# Mutating a minibinder against a Cannabaceae pentatricopeptide repeat

A lone phenylalanine is the only aromatic residue in the binding site on this target, a pentatricopeptide repeat sequence from Cannabaceae. It shares a mostly helical surface with leucines, a proline, small polar residues and several positive charges. The binder was a 63-residue miniprotein. Every structure here is a model, and every stated effect on binding was calculated rather than measured.

Target sequence: MVSQNIYPNVITLNVLMDAFSEKGLMDKAQKLLDRMIELGGQPDQVTYTTLIKGYCLQGKVDRAKEILEEMVSNGVLPDLLSYNSLVEGYIKANRIDVALVLLKDMIQRGLVPDHVTRNMLTMILSKRA

Starting binder: SRIERIILRRIDRVEDPDIRRKLKRLFRRYFRRNGGSFDLGSNSPFAQAVRIILVAADILKED

A model of the two together, with the target as the first chain:
């Protein structure tokens, strides 16, 4: 089965966001997002999650959290991948209290934890020993 | 066409060869799918995709 419901402008944006993220060009990726919004573009969940992951890989977890907030303010609902990526980033940065707040926020939004989420909770409990 | 050559020359200024190749491949795909004559000022999804490519190329030239 072949799906043909993908729009070329969103696909192009997401391909380029991924390419910038792979090269560590996060400031340029952010600028591309900002320019696309100014021009009336419609970033989606993949667009924002790509930025979240890229910032987390650079250790810039507070910037990644700002991207999650921007995502919500622009009417794009975060999913499990968005939250799991951000929570993992804060765990690796040893900011466990923020990771717990994010997990509570995820649950309050009605997202059901998956096995990735539960593994991170186990890691949190082990770090508090 | 003249518009195709102008766009490809803009992409050629991107120094990263992986990104340059990806931009060219995307542009040529969109150009062929749009019959080789699309209007960059239009609101079509393909015209917007090409504008995104050009914005990305400009951003990659910034220091």
């Amino acid at each position: 089965m072949v799906s043909q419901n993908i729009y070329p402008n969103v696909i192009t944006l997401n391909v380029l966001m991924d390419a910038f993220s792979e090269k560590g060009l996060m400031d340029k990726a952010q600028k591309l997002l900002d320019r696309m919004i100014e021009l009336g573009g419609q970033p989606d969940q993949v667009t924002y999650t790509t930025l979240i992951k890229g910032y987390c890989l650079q250790g810039k977890v507070d910037r990644a959290k700002e991207i999650l907030e921007e995502m919500v303010s622009n009417g794009v609902l975060p999913d499990l991948l968005s939250y799991n990526s951000l929570v993992e980033g804060y765990i690796k940065a040893n900011r466990i209290d923020v990771a717990l707040v994010l997990l509570k926020d995820m649950i309050q939004r009605g997202l059901v934890p998956d096995h990735v989420t539960r593994n991170m909770l186990t890691m949190i409990l082990s770090k508090r020993a | 066409s003249r518009i195709e050559r102008i766009i490809l020359r803009r992409i050629d200024r991107v120094e990263d060869p992986d990104i340059r190749r990806k931009l060219k491949r995307l542009f040529r795909r969109y150009f062929r799918r749009n019959g080789g004559s699309f209007d960059l000022g239009s609101n079509s999804p393909f015209a917007q995709a090409v504008r995104i490519i050009l914005v990305a190329a400009d951003i990659l030239k910034e220091d």

In the starting model, the binder's third helix ran from the target's Pro8 and Asn9, past Thr12 and Phe20, to Leu32 and Lys28. Its second helix lay against the target's Val15, Leu16 and Lys23, and also reached Pro8 and Thr12. Each round mutated the best binder so far, called the working design, and was judged against it. All mutations refer to the binder.

## Round 1: Ala56Leu

Ala56Leu underperformed the starting design in silico by a wide margin. The alanine, in the third helix, had rested against the target's Phe20 and Leu32, whereas the leucine variant could not be placed with confidence. Leucine suits such hydrophobic neighbours chemically, so the likely problem was size: there may have been room for little more than a methyl group.

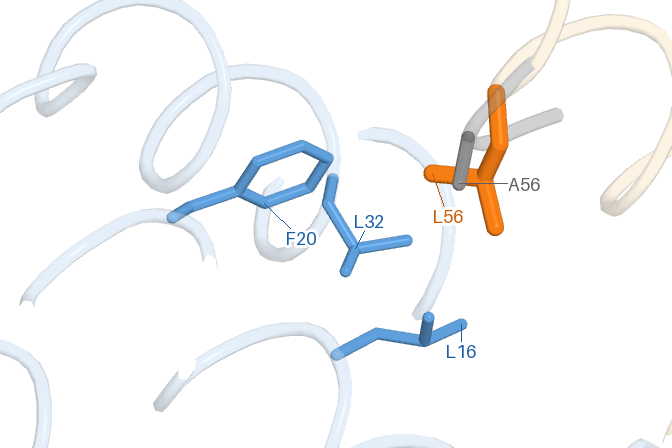
Ala56Leu is shown near the target's Leu16, Phe20 and Leu32, with the old side chain gray, the new one orange and target residues blue. Only one of the repeated predictions is pictured each time, with dashes for its possible hydrogen bonds; the text counts only contacts that most of the models share.

## Round 2: Lys61Ala

Lys61Ala outperformed the starting design in silico and became the working design. Neither residue at this third-helix position touched the target consistently, and the binder's Ile53 lost its contact with the target's Thr12, so the contacts did not explain the gain. Alanine's preference for helices, or the removal of a positive charge near a lysine-rich part of the target, might have contributed.

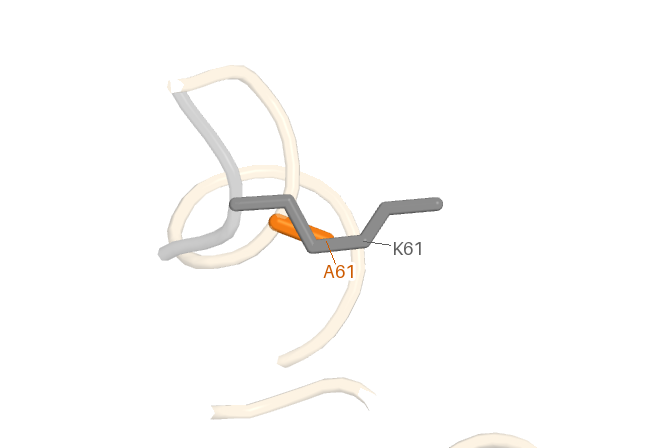
Lys61Ala is shown with no target residue close enough to be drawn.

## Round 3: Ser44Ala + Ala49Tyr

With Ser44Ala + Ala49Tyr, the binder heavily underperformed the working design in silico. Loop position 44 made no lasting target contact before or after. In the third helix, Ala49 had only grazed the target's Asn9 and Thr12, and the tyrosine lay against the target's Pro8. Its large ring may have kept the helix from settling, although the pairing left the cause uncertain.

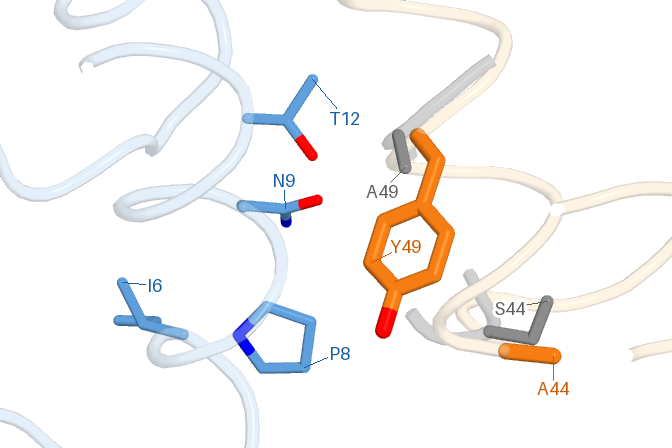
Ser44Ala + Ala49Tyr is shown with the target's Ile6, Pro8, Asn9 and Thr12.

## Round 4: Ser44Gln

Ser44Gln performed about as well as the working design in silico and was not kept. Like serine, glutamine formed no persistent contact from this loop. The binder's Leu26 and Tyr30 stopped packing against the target's Leu16 and Thr12, respectively, at no evident cost. This tolerance at position 44 made the tyrosine the likelier culprit in round 3.

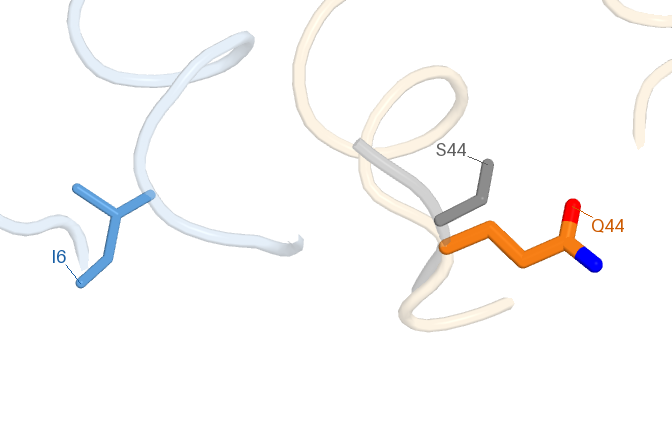
Ser44Gln is shown near the target's Ile6.

## Round 5: Ala49His + Ile59Asp

Ala49His + Ile59Asp underperformed badly in silico. The model gave no reliable arrangement of the complex. Previously, the binder's Ile59 had lain against the target's Lys28, Lys31 and Leu32. Aspartate might seem a match for lysines, but their long hydrocarbon stems also offer a packing surface, which a short, charged side chain covers poorly. Histidine meanwhile put another ring at position 49, and either change could have been responsible.

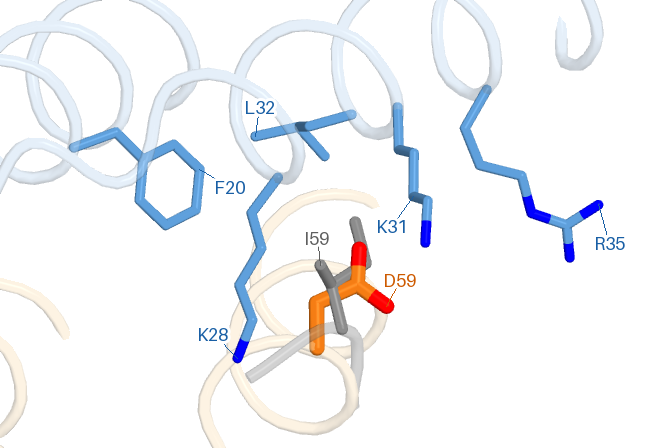
Ile59Asp is shown with the target's Phe20, Lys28, Lys31, Leu32 and Arg35.

## Round 6: Asp16Asn + Ile52Lys

The pair Asp16Asn + Ile52Lys also underperformed by a large margin in silico, and its position on the target was uncertain. The binder's loop residue Asp16 had formed a salt bridge with the target's Lys23, which neutral asparagine cannot do. Ile52, in the third helix, had nestled among the target's Asn9, Thr12 and Met36, where lysine would probably bury a charge. The two effects could not be separated.

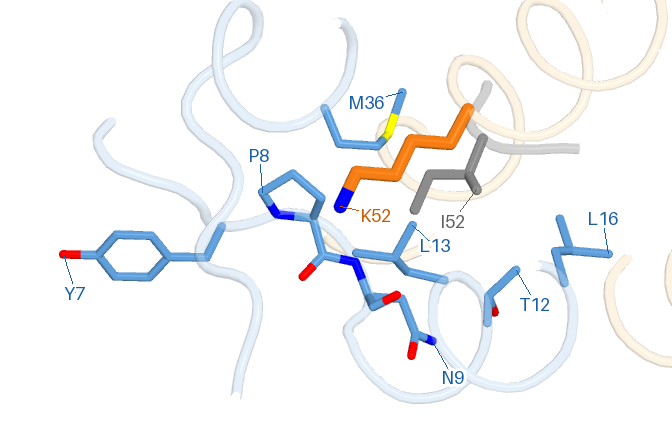
Ile52Lys is overlaid on the earlier design's pose, near target residues including Asn9, Thr12, Leu13 and Met36.

## Round 7: Arg51Met

In silico, Arg51Met underperformed the working design. Neither side chain at this third-helix position held a contact with the target, and the binder's Ile53 actually regained its packing on the target's Thr12. The contacts therefore offered no reason for the decline.

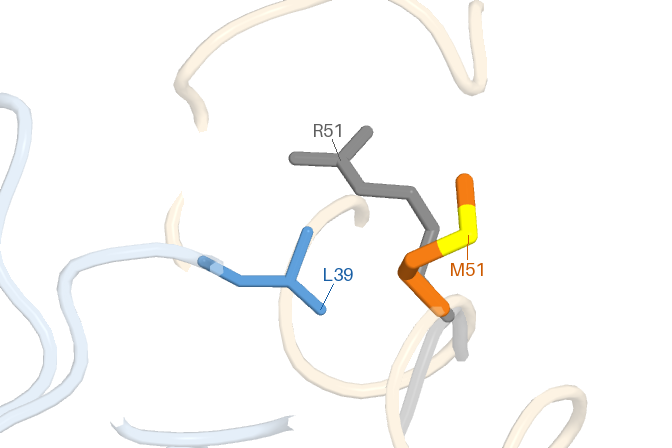
Arg51Met is shown near the target's Leu39.

## Round 8: Leu23Met + Tyr30Leu

Leu23Met + Tyr30Leu outperformed the working design in silico and took its place. Both mutations lay in the second helix. Methionine kept the leucine's contact with the target's Leu16. Tyr30 had packed against and hydrogen-bonded to the target's Thr12, while the new leucine only brushed that residue and Pro8.

Elsewhere, the binder's Leu26 reached the target's Val15 and Ile53 returned to the target's Thr12, while the binder's Lys22 left the target's Ala19. The helices may have settled into a better fit that outweighed the lost hydrogen bond, but neither mutation could be credited alone.

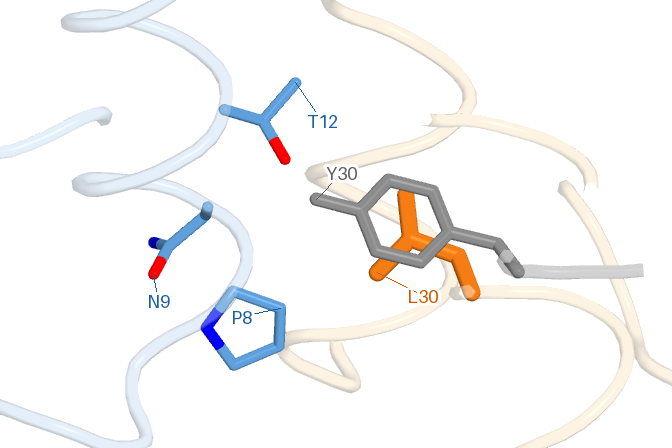
Tyr30Leu is shown with the target's Pro8, Asn9 and Thr12.

## Round 9: Ala49Gly

Ala49Gly made little difference in silico, and the alanine stayed. By now Ala49 sat against the target's Pro8 and Thr12, whereas glycine merely skimmed Asn9 and Thr12. The binder's Ile19 and Val55 picked up the target's Phe20 and Met36, respectively, and its Lys22 lost the target's Val15. Being small apparently mattered more at position 49 than the methyl group's own contacts.

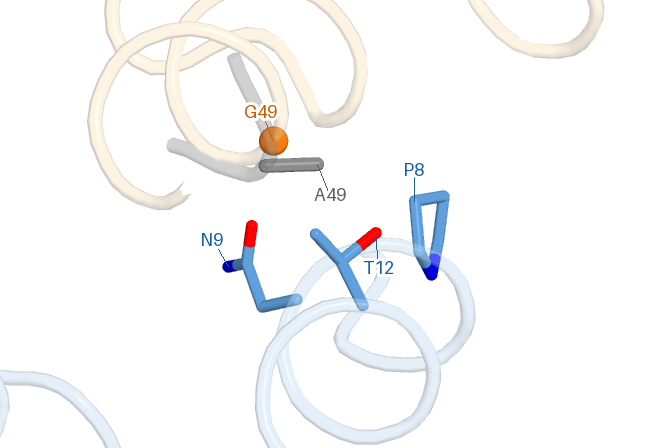
Ala49Gly is shown with the target's Pro8, Asn9 and Thr12.

## Round 10: Pro45His + Ala49Arg

Introducing Pro45His + Ala49Arg left the binder underperforming sharply in silico. Pro45, early in the third helix, had touched the target's Pro8, and histidine did not keep that contact. Arginine lay against the target's Pro8 and Asn9 rather than Pro8 and Thr12. The binder's Ile52 and Ile53 lost the target's Leu13 and Thr12, respectively, although its Val55 gained Met36. This suggested that added bulk had shifted the helix.

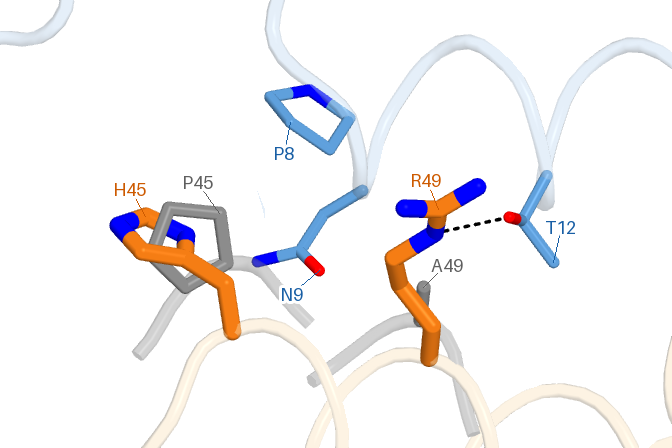
Pro45His + Ala49Arg is shown with the target's Pro8, Asn9 and Thr12.

## Round 11: Met23Trp

Met23Trp underperformed the working design severely in silico. Methionine had packed against the target's Leu16, as leucine had before it, but tryptophan yielded no trustworthy complex. The space apparently accepted an aliphatic chain and could not fit a broad, rigid double ring.

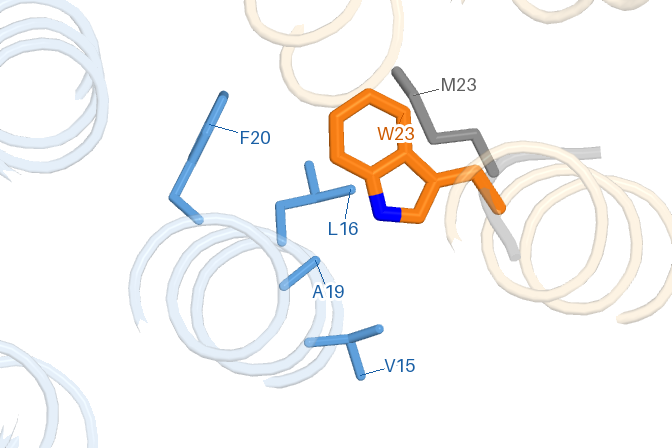
Met23Trp is shown with the target's Val15, Leu16, Ala19 and Phe20.

## Round 12: Ala49Val + Glu62Leu

For Ala49Val + Glu62Leu, the result was steep underperformance in silico, with no dependable binding pose. Glu62, at the end of the third helix, had made a salt bridge with the target's Lys31 and a backbone hydrogen bond to its Lys28. Leucine cannot form that salt bridge, and branched valine may have crowded the target's Pro8 and Thr12. Either could account for the result.

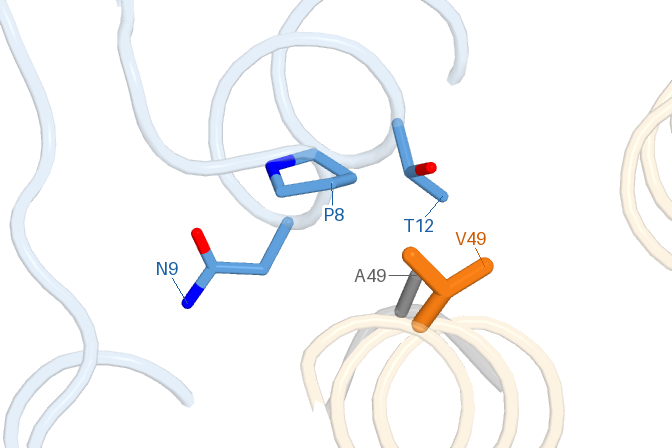
Ala49Val is shown with the target's Pro8, Asn9 and Thr12.

## Round 13: Ile19Pro + Leu30Gln

The Ile19Pro + Leu30Gln variant greatly underperformed in silico. Ile19 had leaned on the target's Lys23, which proline scarcely reached, and the binder's Asp16 stopped packing there too. Glutamine lost even the light touch of Leu30 on the target's Pro8 and Thr12. Both ends of the second helix's contact surface thus loosened, perhaps partly because proline altered the backbone.

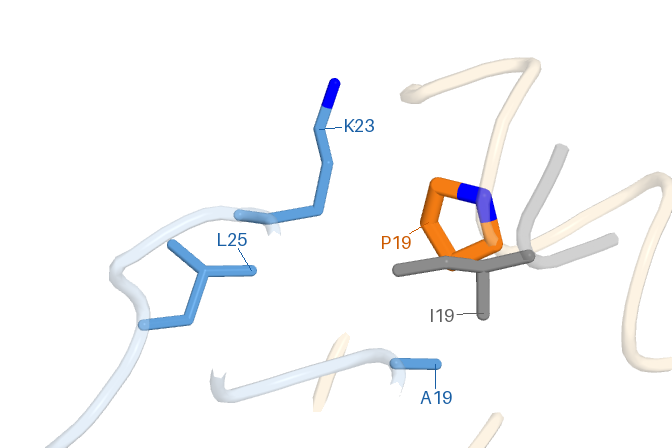
Ile19Pro is shown with the target's Ala19, Lys23 and Leu25.

## Round 14: Ala56Tyr + Ile59Tyr

Ala56Tyr + Ile59Tyr fell far short, underperforming the working design in silico. No convincing pose emerged. The binder's Ala56 had fitted against the target's Phe20 and Leu32, with Ile59 alongside on Lys28, Lys31 and Leu32. Since leucine alone had been poorly tolerated at position 56, crowding there was a plausible explanation, leaving the effect of Tyr59 unknown.

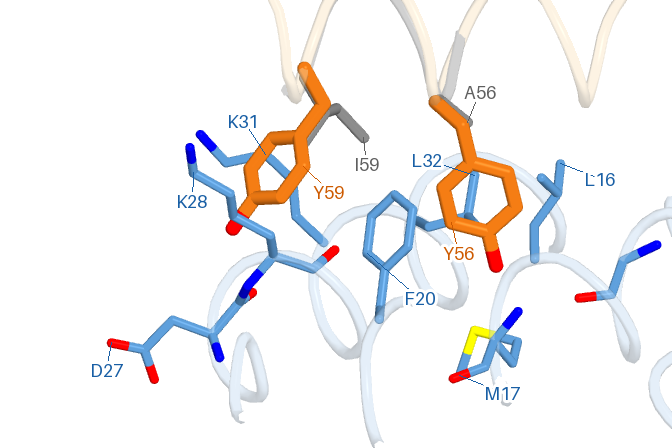
Ala56Tyr + Ile59Tyr is overlaid on the earlier design's pose, near target residues including Phe20, Lys28, Lys31 and Leu32.

## Round 15: Pro45Ser + Ile53Leu

Pro45Ser + Ile53Leu roughly matched the working design in silico and was not carried forward. Serine preserved the contact with the target's Pro8, and leucine touched the target's Leu16 as well as Thr12. The binder's Val55 gained the target's Met36, but its Ala49 and Ala56 lost Thr12 and Phe20, respectively. The gains and losses seemed to balance.

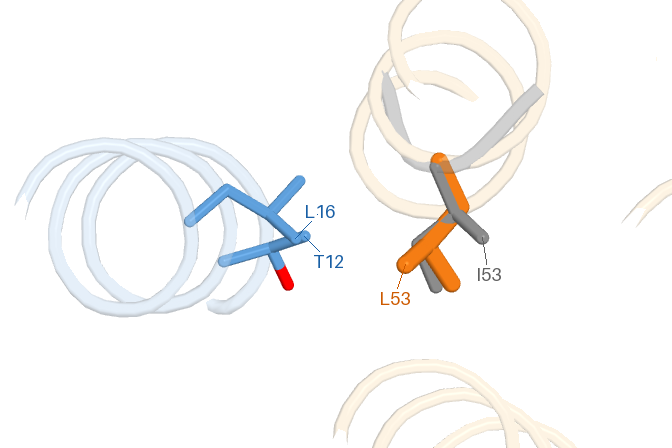
Ile53Leu is shown with the target's Thr12 and Leu16.

## Round 16: Ile19Leu + Lys22Leu

Ile19Leu + Lys22Leu outperformed the working design in silico and was kept. In the second helix, Leu19 retained the contact with the target's Lys23 and added Ala19. Leu22 packed against the target's Val15, as the lysine had, but without a charge. The binder's Ala56 lost touch with the target's Phe20. Better hydrophobic coverage of the target's Val15 and Ala19 may explain the gain, though the mutations were not tested separately.

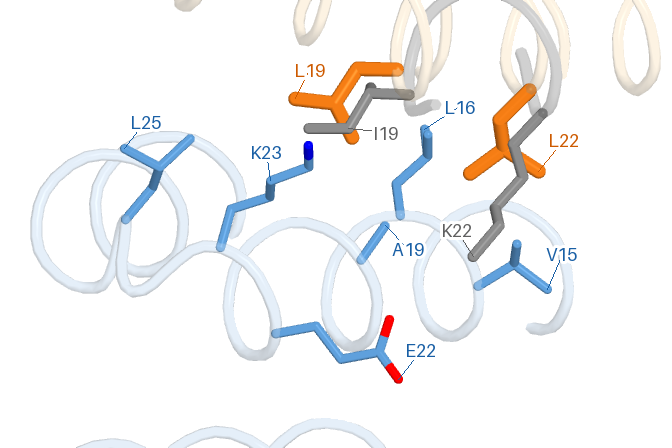
Ile19Leu + Lys22Leu is shown with the target's Val15, Leu16, Ala19, Glu22, Lys23 and Leu25.

## The final design

The best design combined Ile19Leu + Lys22Leu + Leu23Met + Tyr30Leu + Lys61Ala. It far outperformed the starting binder in silico, and its interface was predicted with confidence.

Final binder: SRIERIILRRIDRVEDPDLRRLMKRLFRRLFRRNGGSFDLGSNSPFAQAVRIILVAADILAED

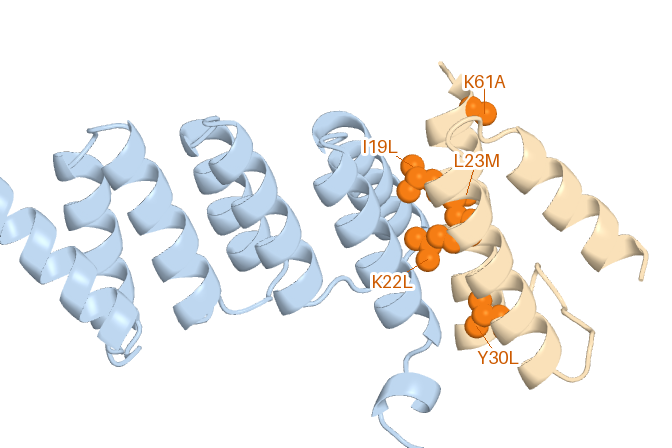
The final complex is shown with the target pale blue, the binder pale orange and the side chains that differ from the start as orange spheres.

## What this target wants from a binder

The predictions favored two helices with closely fitted, mostly aliphatic faces. On the binder's second helix, Leu19, Leu22, Met23 and Leu26 covered the target's Val15, Leu16, Ala19 and Lys23. On the third, Ile52 sat among the target's Asn9, Thr12, Leu13 and Met36, while Ile53, Val55, Ile59 and Leu60 extended the packing across Thr12, Leu32 and Phe20. The binder's Pro45 and Phe46 met the target's Pro8, and its Gln48 hydrogen-bonded to the target's Asn9.

Small residues were favored where the third helix came closest: alanine at binder position 56, and alanine or glycine at 49, although larger residues at 49 were only tried alongside other mutations. At the edges, the final model paired the binder's Asp16 and Asp18 with the target's Lys23, Glu62 with Lys31, and Asp63 with Lys28.

The predictions argued most directly against extra bulk at binder position 56 and tryptophan at 23. With less certainty, because the mutations came in pairs, they also disfavored enlarging position 49, placing charges at 52 or 59, putting proline at 19 or glutamine at 30, and removing the acidic side chains at 16 or 62.